Client: How does this starting nanobody sit on its target, a BLUF domain-containing protein from Sphingobacteriaceae?

Target: MYNIIYISTSSQFFDDYTLASILEASRENNKQVNVTGILLYADGTFLQVLEGEKEDVEYIFNKIICDFRHSNIIELVKGPVKNRIFVEWAMGFASANADVLQEFEGYVNPAELRFISDESHTAAMILLQSFVQNNRMN

Nanobody: DVQLVESGGGLVQPGGSLRLSCAASESISSRIAMAWYRQGPGEQRELVAVIINPRLTFYADSVKGRFTISRDNAKNMVYLLMSNLRPEDTAVYYCNRSRSDPWGQGTQVTVSS

Computed backbone of the complex, before any changes:
């Protein structure tokens, strides 16, 4: 099992419609290669955790590198991991319409992120919780 | 292309402090994350610290609590304040904003008695 955690800068500030489109397209693509994880968006910044077999994670990451909807990619963590944290690929962003967005498959309310894993000390969970807290998504 | 020039390195004793500077050749948006990396003798370049926006920073475990990254957007500068330096911090230090950007020459930090 392998993970990559990166941050990047969005090409523009995205609205809920565009973010929902990213959610739907990314879930479809990542499911095809058994890549799980979470993408967080706040105020023009993306943070993503990708989990899967090394070749599959690297395949998806190479596509992400070429995506013109973001730039200035920094890899925070890269390497083997013992276990998956995420059952599926999901996306989280703060929205006034969070209750409606909960009906979309793969949407995660950032205020509820801390309930995803008991292992609060993994690099992935520490980074995700820091991102949520520092961007006041909860 | 934006050029990033590192400076402020030098020879320091264990426990000492240094402040590294990264000067950008032109304005960089406050939304764009900036990072410091280092490469020790015979080692791969490793991430040291990242500043994403004024409120959000990340540090490698090996430097947590000892190093502080900051930026001054008005001066097009990024800084790395290094405290309580150890011999294993000896490396060439680089700043960068993107994995696809070319690396600068870096600035040498040597921690030795």
């Amino acid at each position: 099992m392998y993970n990559i955690i990166y941050i990047s800068t969005s090409s523009q500030f995205f609205d809920d419609y565009t973010l929902a489109s990213i959610l739907e397209a990314s879930r479809e693509n990542n499911k095809q290669v058994n890549v799980t994880g979470i993408l967080l968006y706040a105020d023009g910044t993306f943070l993503q955790v990708l989990e899967g077999e090394k070749e599959d994670v690297e395949y998806i990451f190479n596509k992400i590198i070429c995506d013109f909807r973001h730039s200035n990619i920094i890899e925070l963590v890269k390497g083997p991991v013992k276990n998956r944290i995420f059952v599926e690929w999901a996306m989280g962003f703060a929205s006034a319409n969070a209750d409606v967005l909960q009906e979309f498959e793969g949407y995660v309310n950032p205020a509820e992120l801390r309930f995803i894993s008991d292992e609060s000390h993994t690099a992935a969970m520490i980074l995700l919780q820091s991102f949520v807290q520092n961007n006041r998504m909860n | 292309d934006v050029q990033l020039v590192e400076s402020g390195g030098g020879l320091v004793q264990p426990g000492g402090s240094l402040r590294l500077s990264c000067a950008a050749s032109e304005s960089i948006s406050s939304r764009i994350a900036m990072a410091w990396y280092r490469q020790g003798p015979g080692e791969q370049r490793e991430l040291v610290a990242v500043i994403i926006n004024p409120r959000l920073t990340f540090y490698a475990d090996s430097v947590k609590g000892r190093f502080t990254i900051s930026r001054d957007n008005a001066k097009n500068m990024v800084y790395l304040l290094m405290s309580n330096l150890r011999p294993e911090d000896t490396a060439v230090y680089y700043c960068n904003r993107s994995r696809s950007d070319p690396w600068g020459q870096g600035t040498q930090v040597t921690v030795s008695s």

Consultant: All structures and binding effects here are computed, not measured. Numbering is sequential along each chain, not an antibody scheme. Binder Leu47, Val50, Ile52, Leu56 and Phe58 cover a hydrophobic patch of target Ile7, Ile74, Leu76, Leu127 and Phe131. In CDR1, Arg31 and Ile32 meet target Phe13, Thr9 and Asn72. In CDR3, Arg99 pairs backbones with target Ile73 and forms a salt bridge with Glu75. This design is our first reference.

Client: Choose one predicted label for A33W/N53T/R99I: beneficial, detrimental or neutral.

Consultant: Detrimental, as predicted. Binder Ala33 and Asn53 only graze the target in the reference, and isoleucine cannot reproduce Arg99's salt bridge. The mutant has no reliable pose, so the cause stays open.

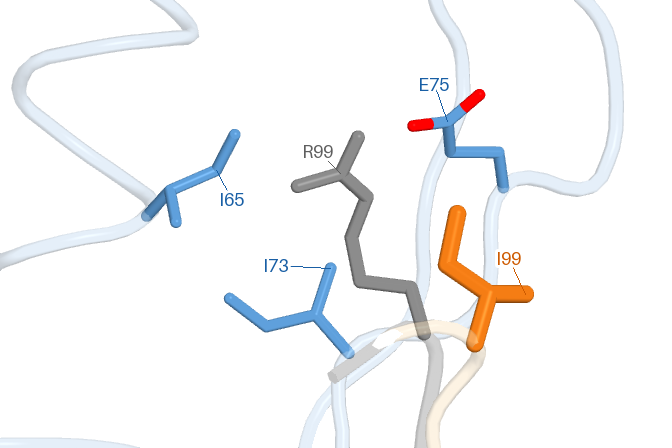
R99I laid onto the reference pose near target Ile65, Ile73 and Glu75, with the old side chain gray, the new orange and target residues blue. Here and below, any dashes link polar atoms that lie close in one sampled model; the discussion ignores those that don't recur across predictions.

Client: Does I32L/I52Y make the modelled association less stable?

Consultant: Yes, it is predicted to be less stable. In the reference, Ile32 rests on target Thr9 and Asn72, and CDR2's Ile52 on target Ile7. Tyrosine may be too bulky there, but the mutant's placement is too uncertain to tell.

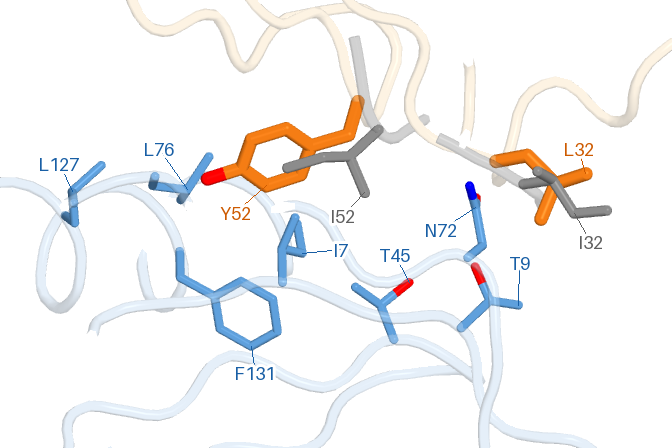
I32L/I52Y amid target Ile7, Thr9, Thr45 and Asn72.

Client: Rate I52V: helps, hurts or neutral?

Consultant: It helps predicted binding. Isoleucine packs against target Ile7, while valine, one carbon smaller, just brushes Ile7 and Thr45. The contacts don't explain the gain, though a smaller side chain may let the loop settle. This becomes the reference.

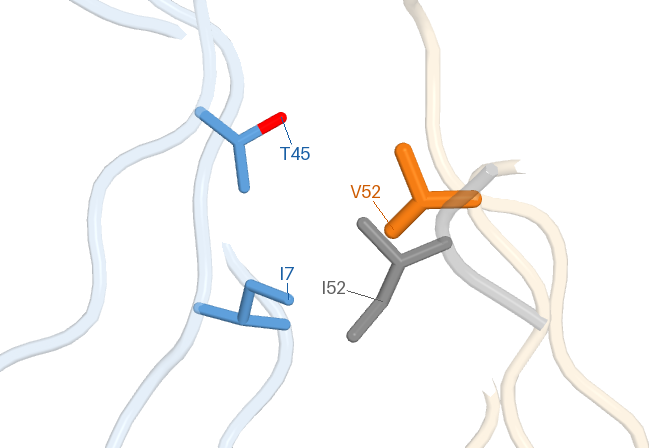
I52V beside target Ile7 and Thr45.

Client: Up, down or flat: how does R97K/S98D/S100F affect predicted binding?

Consultant: Up, in the model. In CDR3, Lys97 retains arginine's backbone hydrogen bond to target Asn72. Where Ser98 hardly made contact, Asp98 packs against Asn72 and hydrogen-bonds to its backbone. Phe100 reaches hydrophobic target Ile65, whereas serine had no lasting partner. Binder Ala35 also gains target Ile74. No replacement can take sole credit, and all three join the reference.

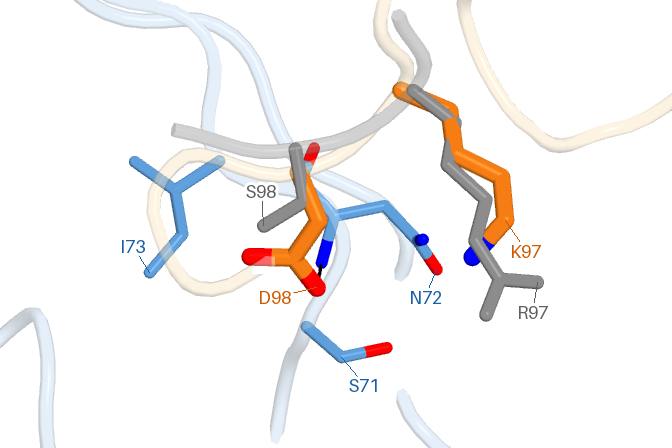
R97K and S98D beside target Ser71, Asn72 and Ile73.

Client: R99V: good idea or bad idea for binding?

Consultant: Bad idea; predicted binding drops. Valine keeps the backbone pairing and packing with target Ile73 but loses Ile65 and the Glu75 salt bridge. Binder Lys97 and Phe58 each lose a contact too. Arginine probably suits this spot because its long stem lies on hydrophobic residues while its charged tip reaches the acid.

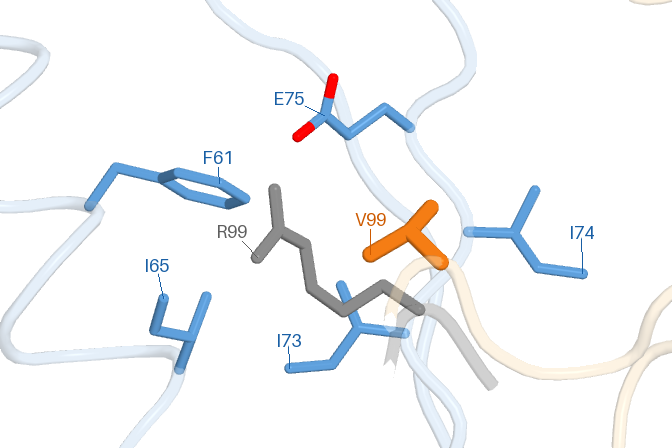
R99V near target Ile65, Ile73 and Glu75.

Client: Which label fits R55L/L56P/R99I?

Consultant: Detrimental, by prediction. In CDR2, Leu55 trades hydrogen bonds to target Asn134, and a like charge near Arg136, for packing on Ile7, Leu127 and Phe131. Pro56 meets target Ser130 instead of Phe131, and CDR1's contacts rearrange. Ile99 preserves the packing but not the salt bridge. The added hydrophobic contact apparently fails to cover the losses.

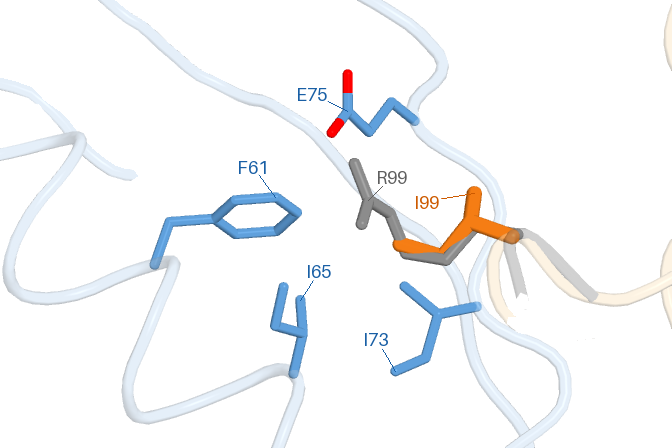
R99I near target Phe61, Ile65, Ile73 and Glu75.

Client: Does F58I/R99V destabilize the modelled complex?

Consultant: Yes, predicted stability falls. Ile58 holds target Leu76 and Leu127 but lacks the aromatic ring's reach to Ile7. Val99 again gives up target Ile65 and Glu75. Binder Val52 gains Ile7, while Leu56 loses Phe131.

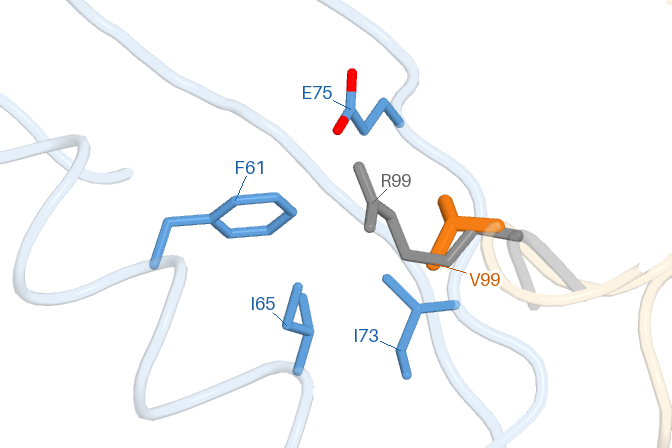
R99V with target Ile65, Ile73 and Glu75.

Client: How would you rate R31L/I32S/V50Y?

Consultant: It hurts predicted binding badly. In the reference, Arg31 hydrogen-bonds with target Thr9 and Gly44 and packs on Phe13, Ile32 lies against Thr9 and Asn72, and Val50 covers Ile74 and Leu76. Serine could leave a gap and tyrosine could crowd the patch, but no dependable pose emerges to check.

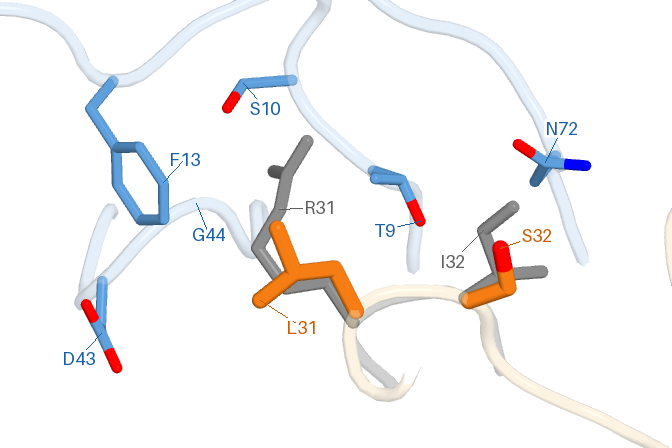
R31L and I32S laid onto the reference pose near target Thr9, Phe13, Gly44 and Asn72.

Client: Is predicted binding up, down or flat with M34L?

Consultant: Flat. Either side chain at this CDR1 position only skims target Ile74, so the interface probably has little stake in the choice. The reference keeps Met34.

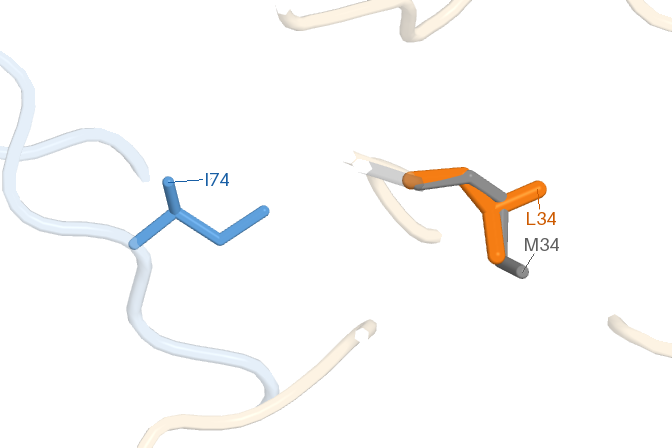
M34L near target Ile74.

Client: Is R31L/R55T a good idea?

Consultant: No, modelled binding drops sharply. Leu31 gives up target Thr9, Phe13 and Gly44, and only grazes Asn72. Thr55 still hydrogen-bonds to target Asn134. Binder residues 32 and 33 gain backbone bonds to Asn72, but Leu56 loses Phe131 and Phe58 loses Ile7. The contacts don't single out a cause.

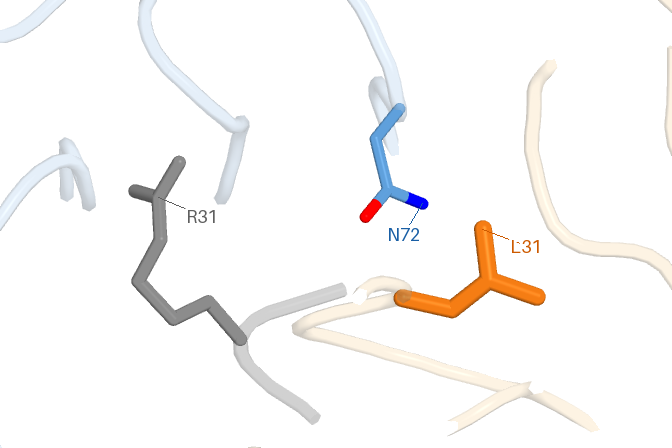
R31L near target Asn72, with the old binder laid onto the new pose.

Client: Beneficial, detrimental or neutral for R31I/L56M?

Consultant: Beneficial, as predicted. Ile31 sheds arginine's contacts much as leucine did, and residues 32 and 33 again bond to target Asn72. Leu56 packed only on target Phe131, whereas the longer, flexible Met56 spans Ser130, Phe131 and Asn134, and adds a backbone bond to Asn134. That wider coverage is a plausible reason, though neither replacement appears alone. Both enter the reference.

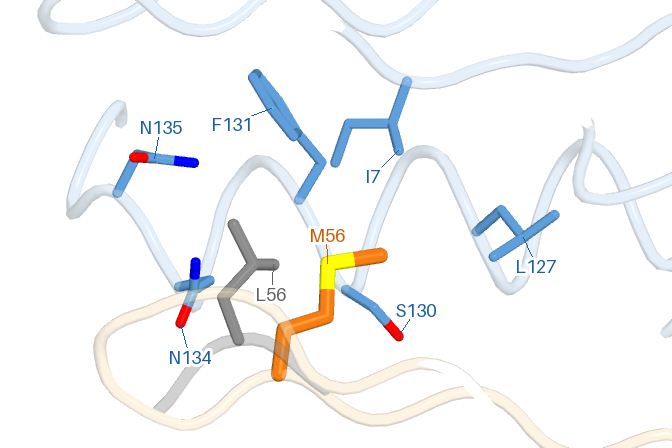
L56M among target Ser130, Phe131 and Asn134.

Client: Is the association less stable with M34L/F58I/R99V?

Consultant: Yes, it is predicted to be much less stable. Leu34 remains marginal. Phe58 touches target Val77 in this reference, and Ile58 loses that contact, while Val99 forfeits Ile65 and Glu75. Since M34L was neutral earlier, the other two are the likelier causes.

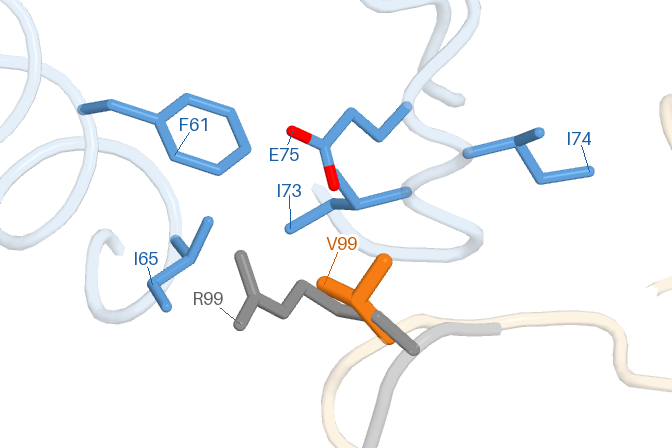
R99V beside target Ile65, Ile73 and Glu75.

Client: Does F58I alone help or hurt?

Consultant: It hurts predicted binding. Isoleucine still meets target Leu76 and Leu127 but misses Val77. Both side chains are hydrophobic, so the ring's broad, flat surface is probably what counts.

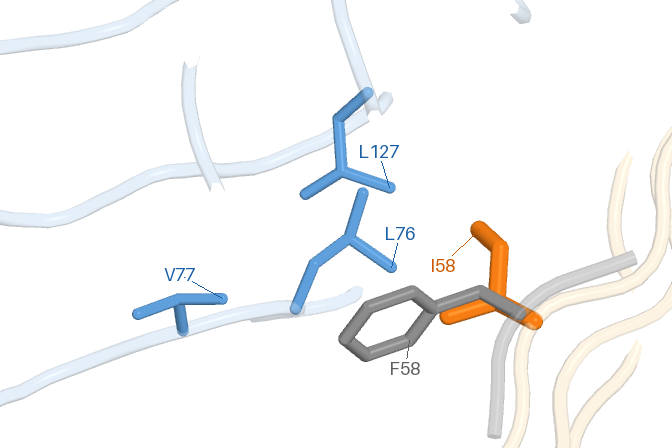
F58I against target Leu76, Val77 and Leu127.

Client: Which way does I32R/F58I/R99V move predicted binding?

Consultant: Down. Arg32 keeps isoleucine's contacts and adds hydrogen bonds to target Thr45 and the Asp43 backbone. But Ile58 retains only target Leu76, Val99 lacks the salt bridge, and binder residues 52 to 54 lose contacts with Ile7 and Asn134. New polar contacts, here and elsewhere, seem not to compensate.

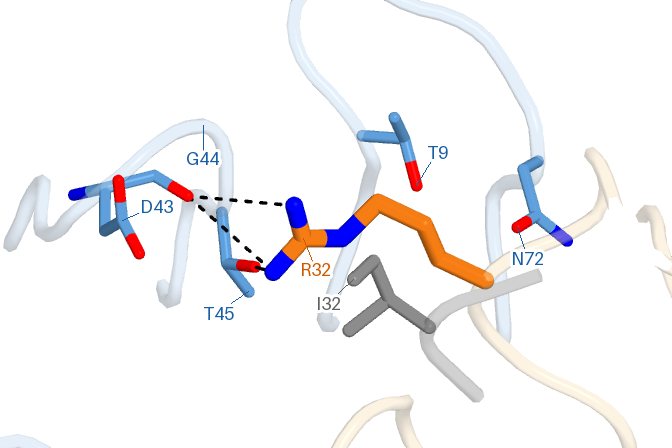
I32R near target Thr9, Asp43, Thr45 and Asn72.

Client: Good idea or bad: S29F/I32R/M34L?

Consultant: Bad; expected binding falls steeply. Position 29 in CDR1 has no lasting partner either way, and Leu34 stays peripheral. Arg32 bonds to target Asp43's backbone, while residues 52 to 54 again lose Ile7 and Asn134. Both Arg32 mutants share that loss, suggesting it may unsettle CDR2.

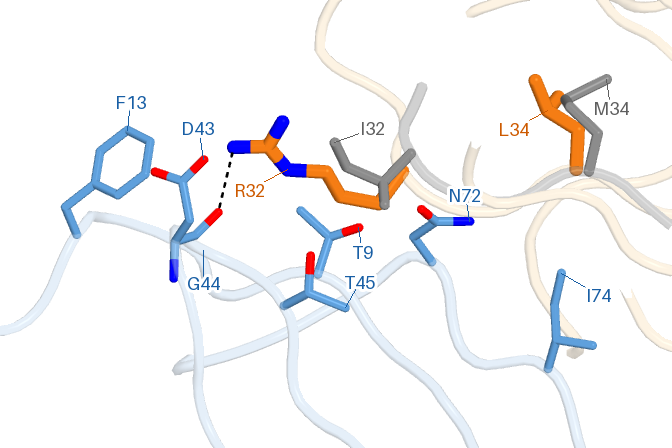
I32R and M34L near target Thr9, Asp43, Asn72 and Ile74.

Client: What label does D98Y/F100I get?

Consultant: Strongly detrimental, in the prediction. It replaces both the small acid bonded to target Asn72 and the ring resting on Ile65. With no trustworthy pose, their effects cannot be separated.

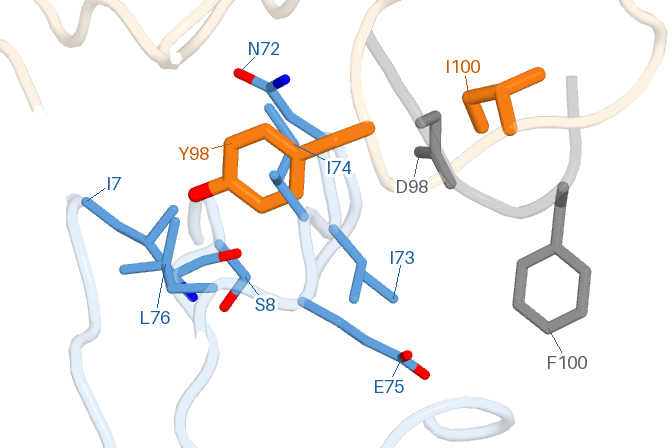
D98Y/F100I laid onto the reference pose near target Asn72, Ile73 and Glu75.

Client: Does I31T/R99I weaken the modelled association?

Consultant: Yes, greatly, as predicted. Ile31 scarcely meets target Asn72, whereas Arg99 engages Ile65, Ile73 and Glu75. That makes R99I the stronger suspect, although the mutant cannot be placed with confidence.

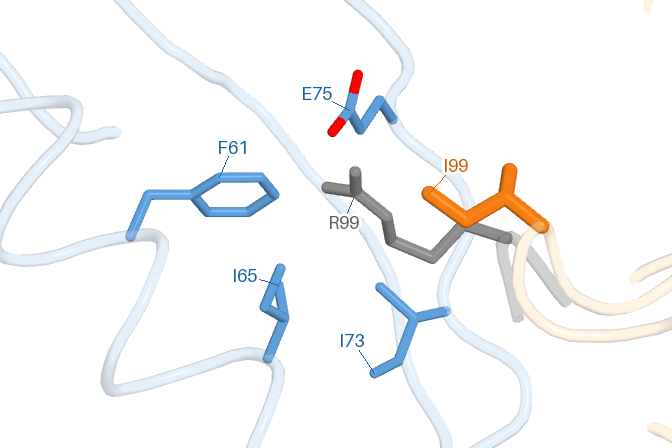
R99I laid onto the reference pose beside target Ile65, Ile73 and Glu75.

Client: And how do you rate F58I/R99V on this reference?

Consultant: It hurts predicted binding severely. Ile58 misses target Val77, and Val99 keeps Ile65 and Ile73 but loses Glu75, which points toward charge as well as packing. Binder Asp98 gains a bond to Ile73's backbone and Phe100 reaches Cys66, apparently to little avail.

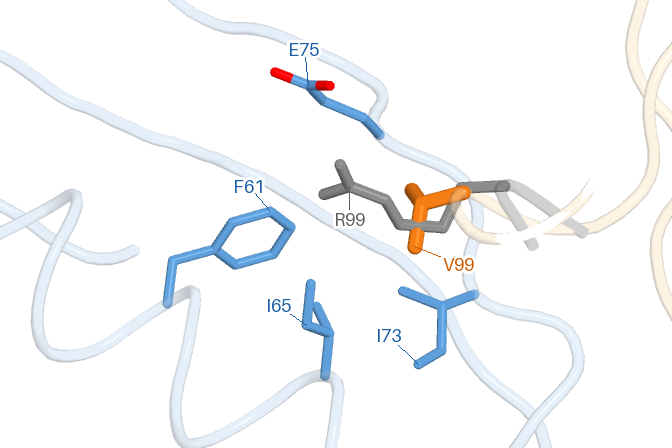
R99V facing target Phe61, Ile65, Ile73 and Glu75.

Client: Which design comes out best?

Consultant: The one carrying R31I/I52V/L56M/R97K/S98D/S100F. It is predicted to bind far better than the start, with moderate confidence in its interface.

Final sequence: DVQLVESGGGLVQPGGSLRLSCAASESISSIIAMAWYRQGPGEQRELVAVIVNPRMTFYADSVKGRFTISRDNAKNMVYLLMSNLRPEDTAVYYCNKDRFDPWGQGTQVTVSS

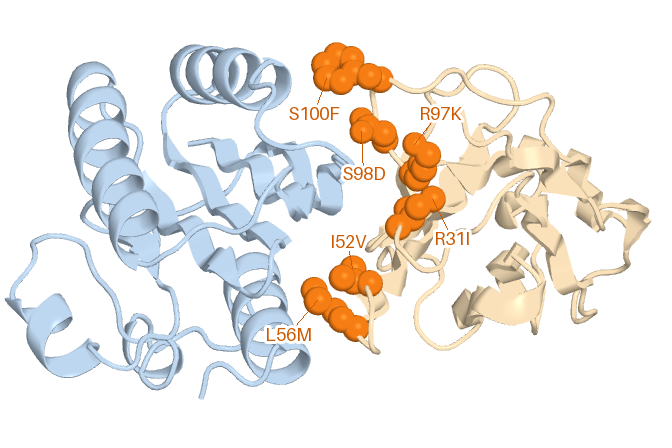
The final complex, target pale blue and binder pale orange, with side chains changed from the start as orange spheres.

Client: What does this target want from a binder?

Consultant: The predictions favor hydrophobic cover for its strands and neighboring helix: binder Leu47 and Val50 over target Leu76 and Ile74, a compact valine at 52 by Ile7, and an aromatic ring at 58 over Leu76, Val77 and Leu127. They also favor arginine at 99, pairing with target Ile73 and bridging to Glu75. Supported only in combination are methionine at 56 along target Phe131, aspartate at 98 by Asn72, and phenylalanine at 100 on Ile65. Backbone hydrogen bonds to target Asn72 and Asn134 complete the interface.

The clearest things to avoid are isoleucine at 58 and short hydrophobic residues at 99. Bulky aromatics at 33, 50, 52 or 98, and replacements of Ile32 or Arg55, also fare poorly in the predictions, though always alongside other changes.